User: The target is a toxin, or possibly one domain of it, from a candidate division KSB1 bacterium.

Its sequence is: MKKVSITPKARADLRDISRYTDQKWGRQQRFKYLKQLGDRFAFLAETPEMGKKRDEIVGAPFSYHEGRHVIFYRATAEGIEILRVLHDAMDFPRHFK

The starting design, a 91-residue minibinder, is: SSVKEILADLLGRLKILVAKVKEEIRRSGESREEEEEIERRAERAVRAAENFLQENAGDDDDALITAIIFISSVKIFIRRIIRIFRRRRRR

Where is the site?

Expert: Mainly the binder's third helix lies across the target's helices and N-terminal strand, where hydrophobic residues such as F31 and L34 sit among charged ones. All structures and binding effects here are computed, and none of these binders has been made or tested.

User: What do T66M and F77M do together?

Expert: In the binder's third helix, T66 hydrogen-bonds to target R11 and F77 rests against target M1. The variant is predicted to bind much more weakly. M77 keeps its contact, while M66 lies against target I6 and R11 without the hydrogen bond. That missing bond may matter, but neither mutation is isolated.

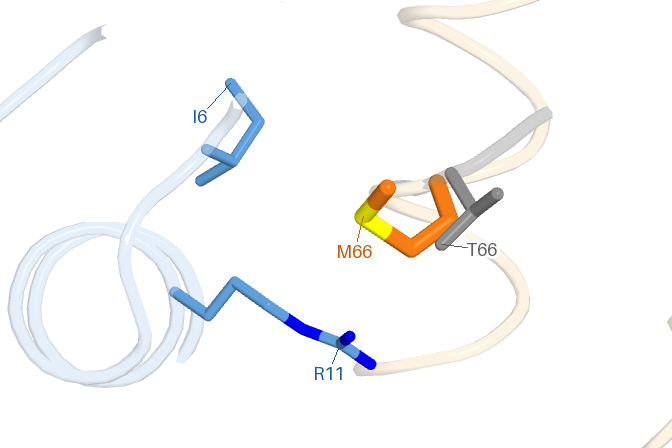
T66M beside target I6 and R11, with the old side chain gray, the new one orange and target residues blue. In every panel, a dashed line is a polar contact in that particular model; only those that persist from model to model count as bonds in the text.

User: What about D62E with I65Q?

Expert: Early in that helix, D62 hydrogen-bonds through backbone to target R11 and pairs with R15, while I65 packs against target L14 and R15. A large loss is predicted, with no reliable model of the complex. Lengthening the acid or putting a polar group against leucine could each be responsible.

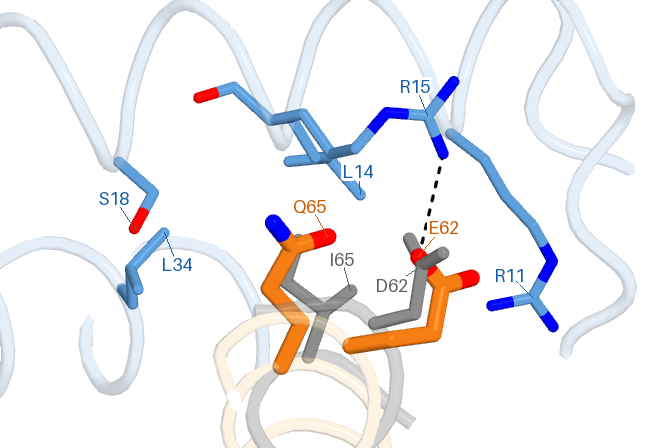
D62E and I65Q with target R11, L14 and R15.

User: And S72D?

Expert: Midway along the helix, S72 sits against target G38 and hydrogen-bonds to D39's backbone and side chain. The mutation is expected to hurt badly. The binder's placement becomes uncertain, probably because aspartate crowds the spot and repels D39.

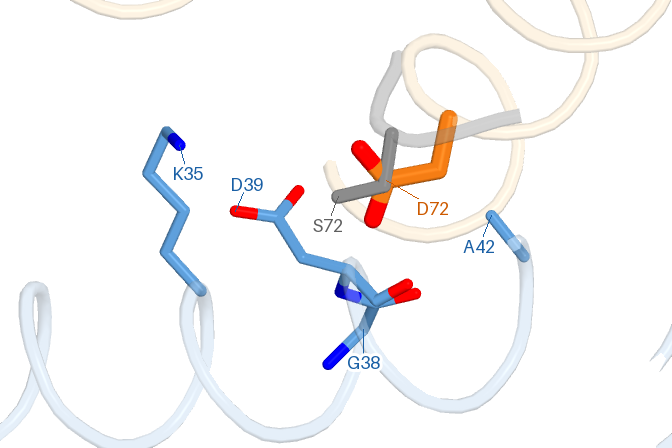
S72D near target G38 and D39.

User: What does F77H do alone?

Expert: F77 touches the target's M1. Predicted binding is about unchanged. Histidine touches it too, so a more polar ring seems tolerated.

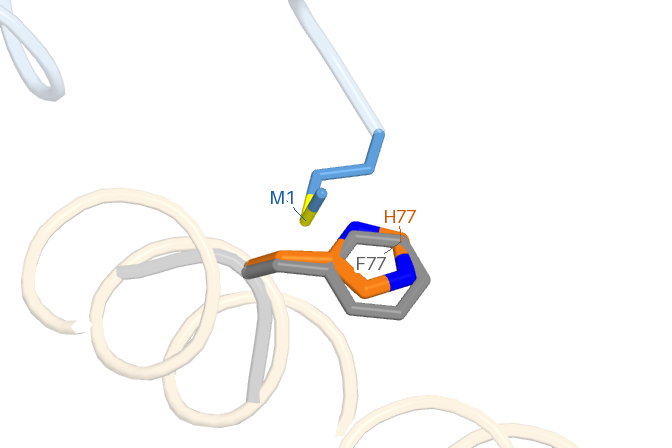
F77H beside target M1.

User: How about S1M with R80E?

Expert: The binder's N-terminal S1 makes a backbone hydrogen bond to target R27, and its third-helix R80 forms a salt bridge with target E46. This pair gives a predicted loss. The methionine only grazes R27, and E80 has no lasting contact. Reversing the charge near E46 is a plausible cause, though both links are lost.

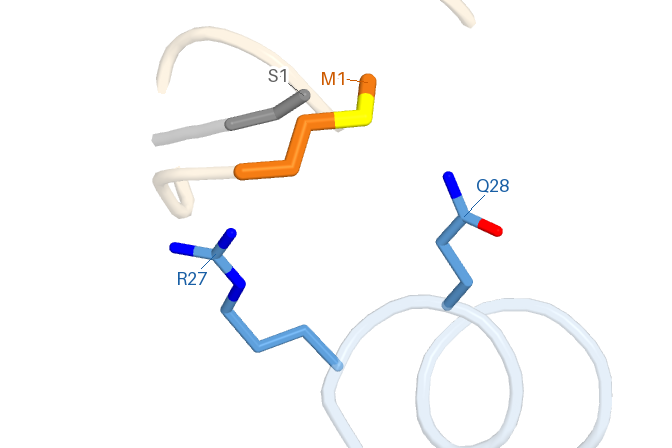
S1M near target R27 and Q28.

User: What happens with I76R?

Expert: I76, in the third helix, contacts target A42. The prediction hardly moves. Arginine also reaches target F43 and forms a salt bridge with E46, but binder I68 loses target K35, perhaps offsetting that.

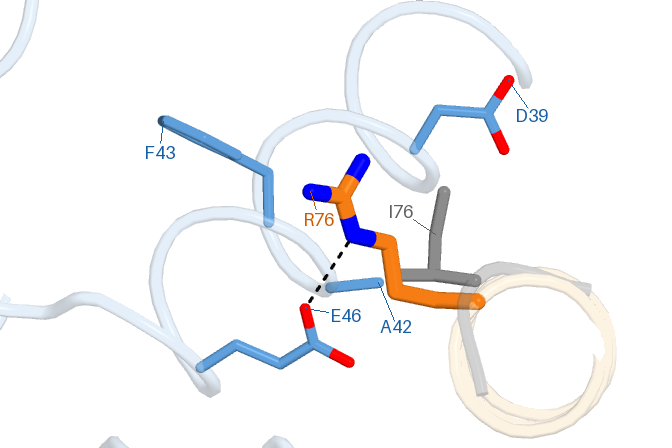
I76R with target A42, F43 and E46.

User: And I68L with I76Y?

Expert: Third-helix I68 lies against target L34 and K35, and I76 against A42. This variant is predicted to bind more tightly and becomes the best design so far. L68 adds target F31, and Y76 spreads over target D39, A42, F43 and E46. The binder's second-helix E50 and L53 now meet target K35 and F31, replacing its first-helix L10 and I6. Fuller packing may explain the gain, though the credit cannot be divided.

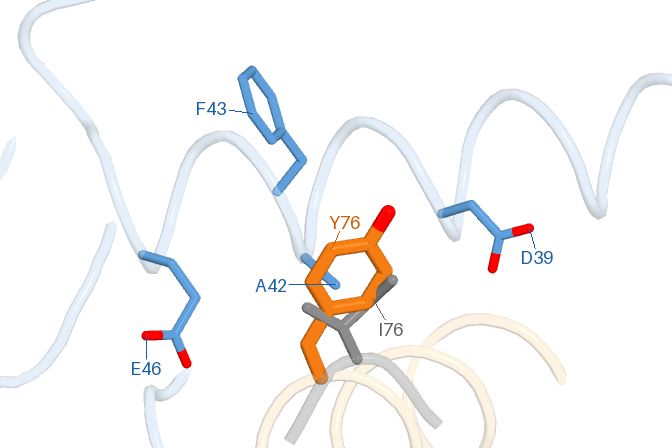
I76Y with target D39, A42, F43 and E46.

User: From that design, what does A19E do?

Expert: A19, in the first helix, has no stable contact with the target. The mutation is expected to hurt. Glutamate has none either, but the first helix takes target F31 and K35 back from the second, suggesting an indirect effect on how the binder sits.

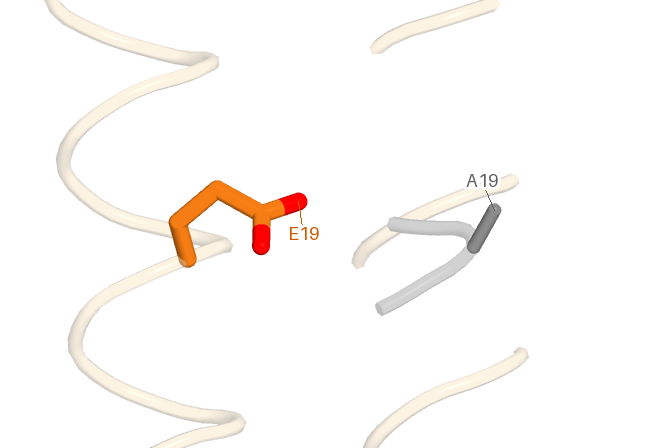
A19E, with the old binder laid onto the new pose and no target residue close enough to draw.

User: What about Y76E?

Expert: Y76 covers target D39, A42, F43 and E46. Predicted binding stays about level, and tyrosine is kept. Glutamate retains only A42 and F43, so the ring's wider reach appears dispensable.

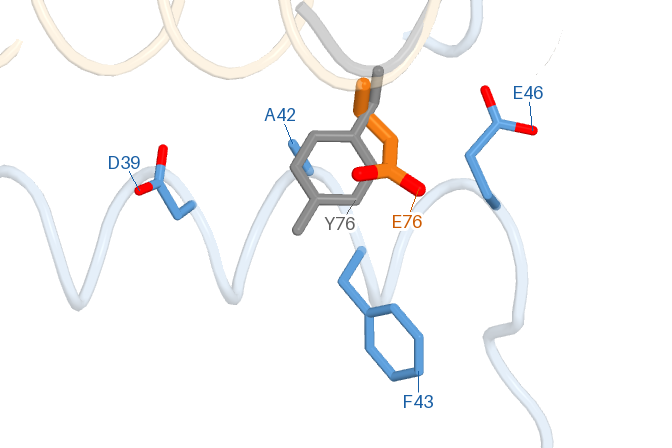
Y76E with target D39, A42, F43 and E46.

User: And L68V?

Expert: L68 touches target F31, L34 and K35. Valine brings a large predicted loss. It reaches only K35, and binder E50 and L53 lose their contacts. It is probably too short to fill this hydrophobic patch.

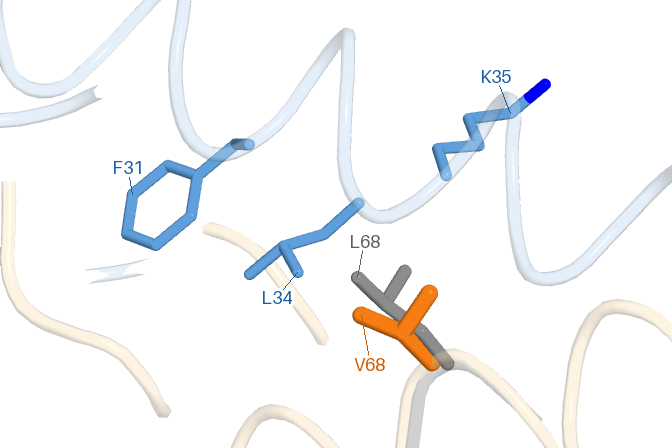
L68V with target F31, L34 and K35.

User: What does K75A do?

Expert: Third-helix K75 forms a salt bridge with target D39, though it lies near the like-charged target K35. The variant is predicted to bind far more weakly. Alanine makes no lasting contact, and binder E50 and L53 again disengage. The bridge apparently outweighs any repulsion.

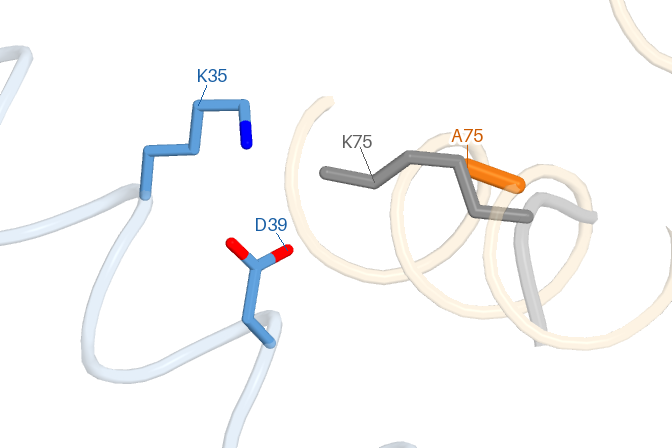
K75A near target K35 and D39.

User: How about E50K with F77M?

Expert: Binder E50 forms a salt bridge with target K35, and F77 touches target M1. Together the mutations are expected to hurt. Both new residues still touch those partners, but the bridge is gone. Lysine facing lysine is a likely cause, although F77M, never tried alone, may contribute.

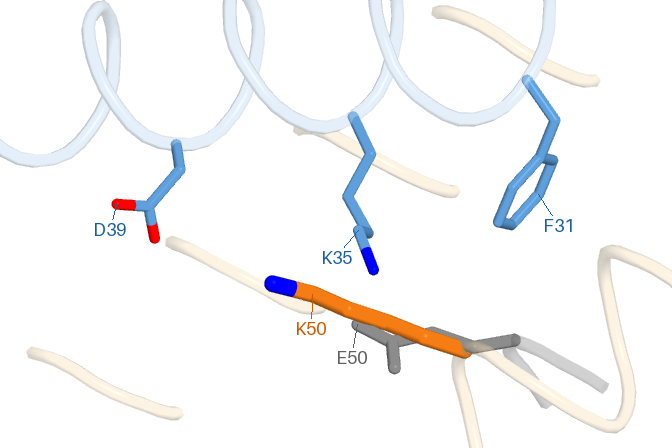
E50K near target F31, K35 and D39.

User: And E50D with L68A?

Expert: E50 pairs with target K35, while L68 packs against target F31, L34 and K35. The predicted loss is large. D50 keeps the bridge and touches F31, but A68 retains only L34. The valine result suggests that shrinking position 68 is the problem, though D50 is not separately tested.

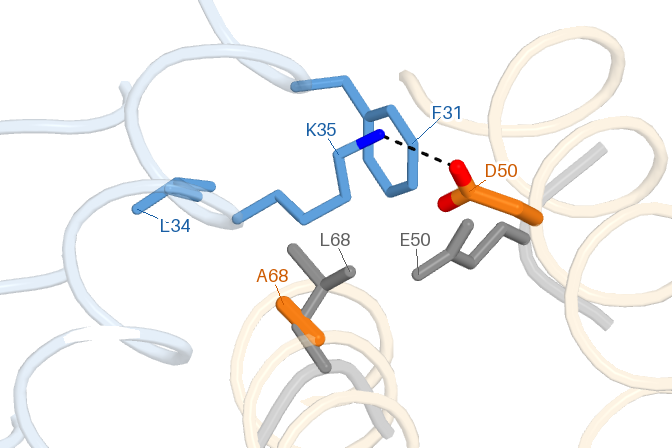
L68A and E50D with target F31, L34 and K35.

User: What about D60G with V74Q?

Expert: D60, in the loop before the third helix, has no persistent target contact, and V74 in that helix just brushes target M1. Much weaker binding is predicted. G60 makes no contact, Q74 packs against M1, and binder E50 and L53 let go. The mutated residues' contacts don't explain this, though glycine might loosen the loop.

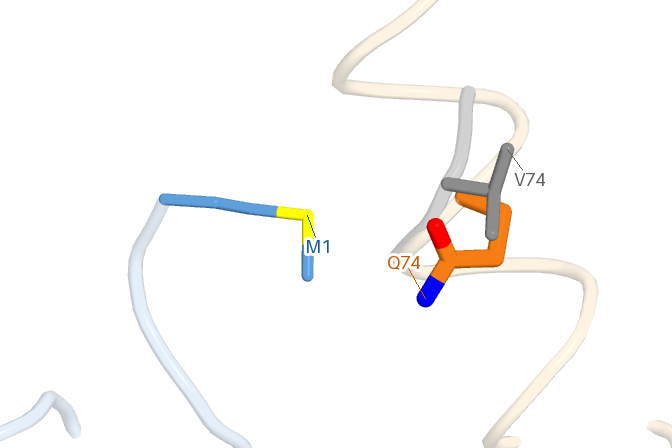
V74Q beside target M1.

User: What does D62Q do?

Expert: In the best design so far, D62 forms salt bridges with target R11 and R15. The mutation gives a predicted loss. Glutamine hardly reaches either arginine, which suggests that they favor a negative charge here.

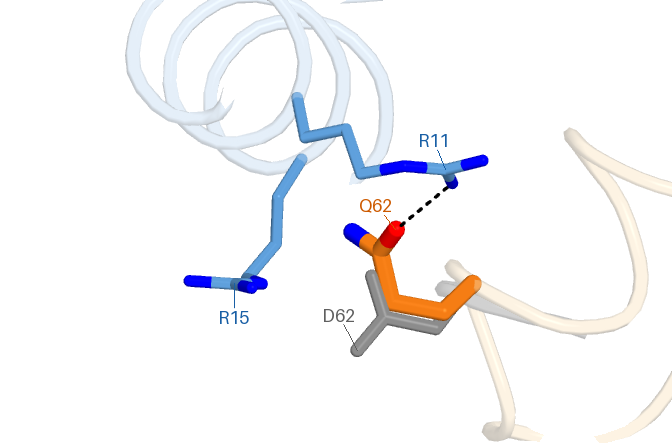
D62Q with target R11 and R15.

User: What about F77H, now alongside L68 and Y76?

Expert: F77 still rests against target M1. This time histidine is expected to help, and the variant becomes the best design so far. H77 touches the same residue, so the contacts explain neither the gain nor its absence earlier.

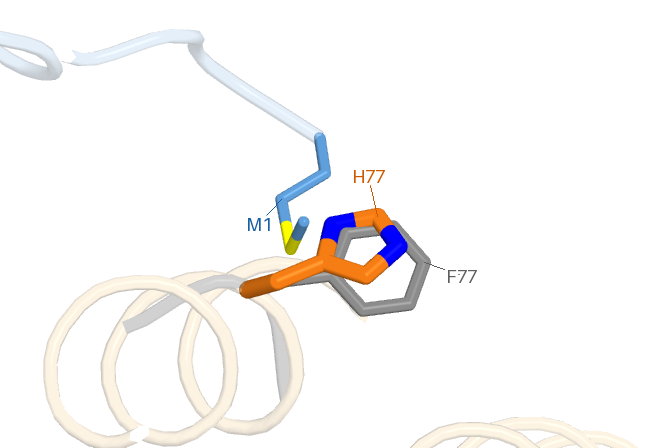
F77H next to target M1.

User: From there, what does K22V do?

Expert: First-helix K22 makes no regular contact with the target. No real change is predicted, and lysine stays. Valine makes none either, as fits a position outside the interface.

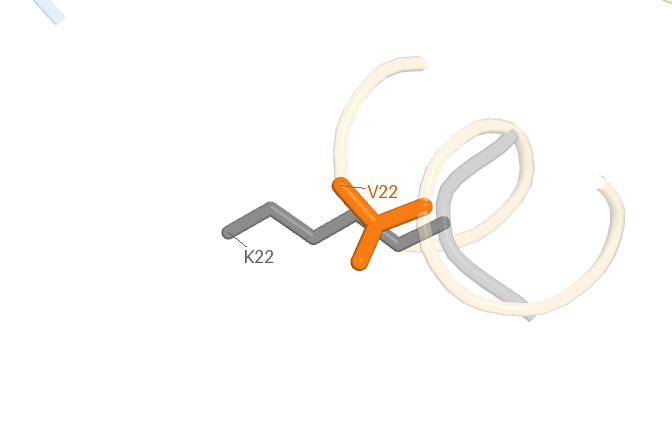
K22V, with no target residue near enough to draw.

User: And G58E?

Expert: G58, in the loop before the third helix, makes a backbone hydrogen bond to target R30. The variant is predicted to bind about as tightly and is not carried forward. Glutamate keeps that bond and adds salt bridges to target R27 and R30, while binder D61 stops packing against target S18. Exposed bridges may add little where binder D59 and D61 already pair with those arginines.

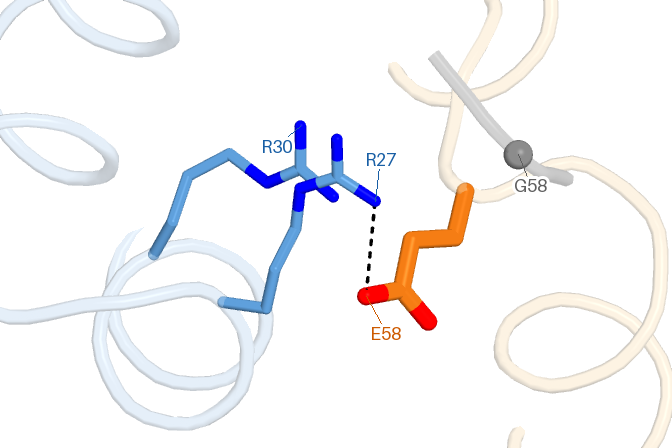
G58E with target R27 and R30.

User: Which design is best overall?

Expert: The one carrying I68L, I76Y and F77H. Its interface is modelled with confidence, and it is predicted to bind far more tightly than the starting design.

Its sequence is: SSVKEILADLLGRLKILVAKVKEEIRRSGESREEEEEIERRAERAVRAAENFLQENAGDDDDALITALIFISSVKYHIRRIIRIFRRRRRR

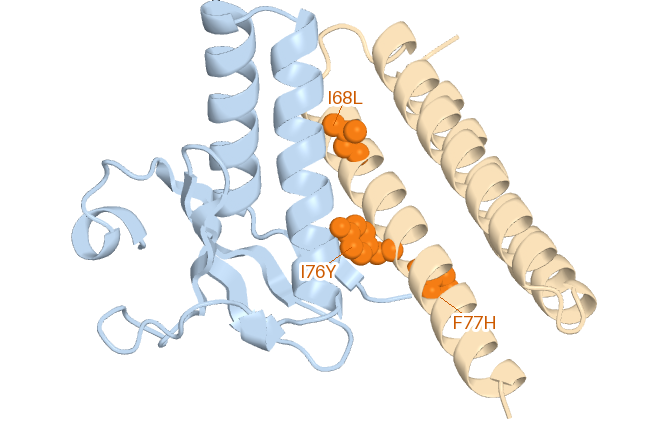
The final complex, with the target pale blue, the binder pale orange and side chains that differ from the start as orange spheres.

User: What does this target want from a binder?

Expert: The predictions favor a helix with a hydrophobic center and matched charges around it. Leucine at binder position 68 covers target F31, L34 and K35, supported by binder L53 and L64. Binder I65 meets target L14, and binder I69 meets target V4, I6 and F41, though neither is probed alone.

The clearest polar preferences are a small hydrogen-bonding serine at 72 and a lysine at 75, both facing target D39, and aspartate at 62 facing target R11 and R15. Paired mutations give weaker support for an acid at 50 opposite target K35, threonine at 66 by target R11, and arginine at 80 opposite target E46. Position 76 tolerates varied side chains, and histidine at 77 is favored only in the design with L68 and Y76.

The predictions argue against shrinking 68, putting an acid at 72, and removing the charge at 62 or 75. Extra salt bridges at 58 or 76 bring no predicted gain, and even a mutation outside the interface, such as A19E, can be expected to hurt.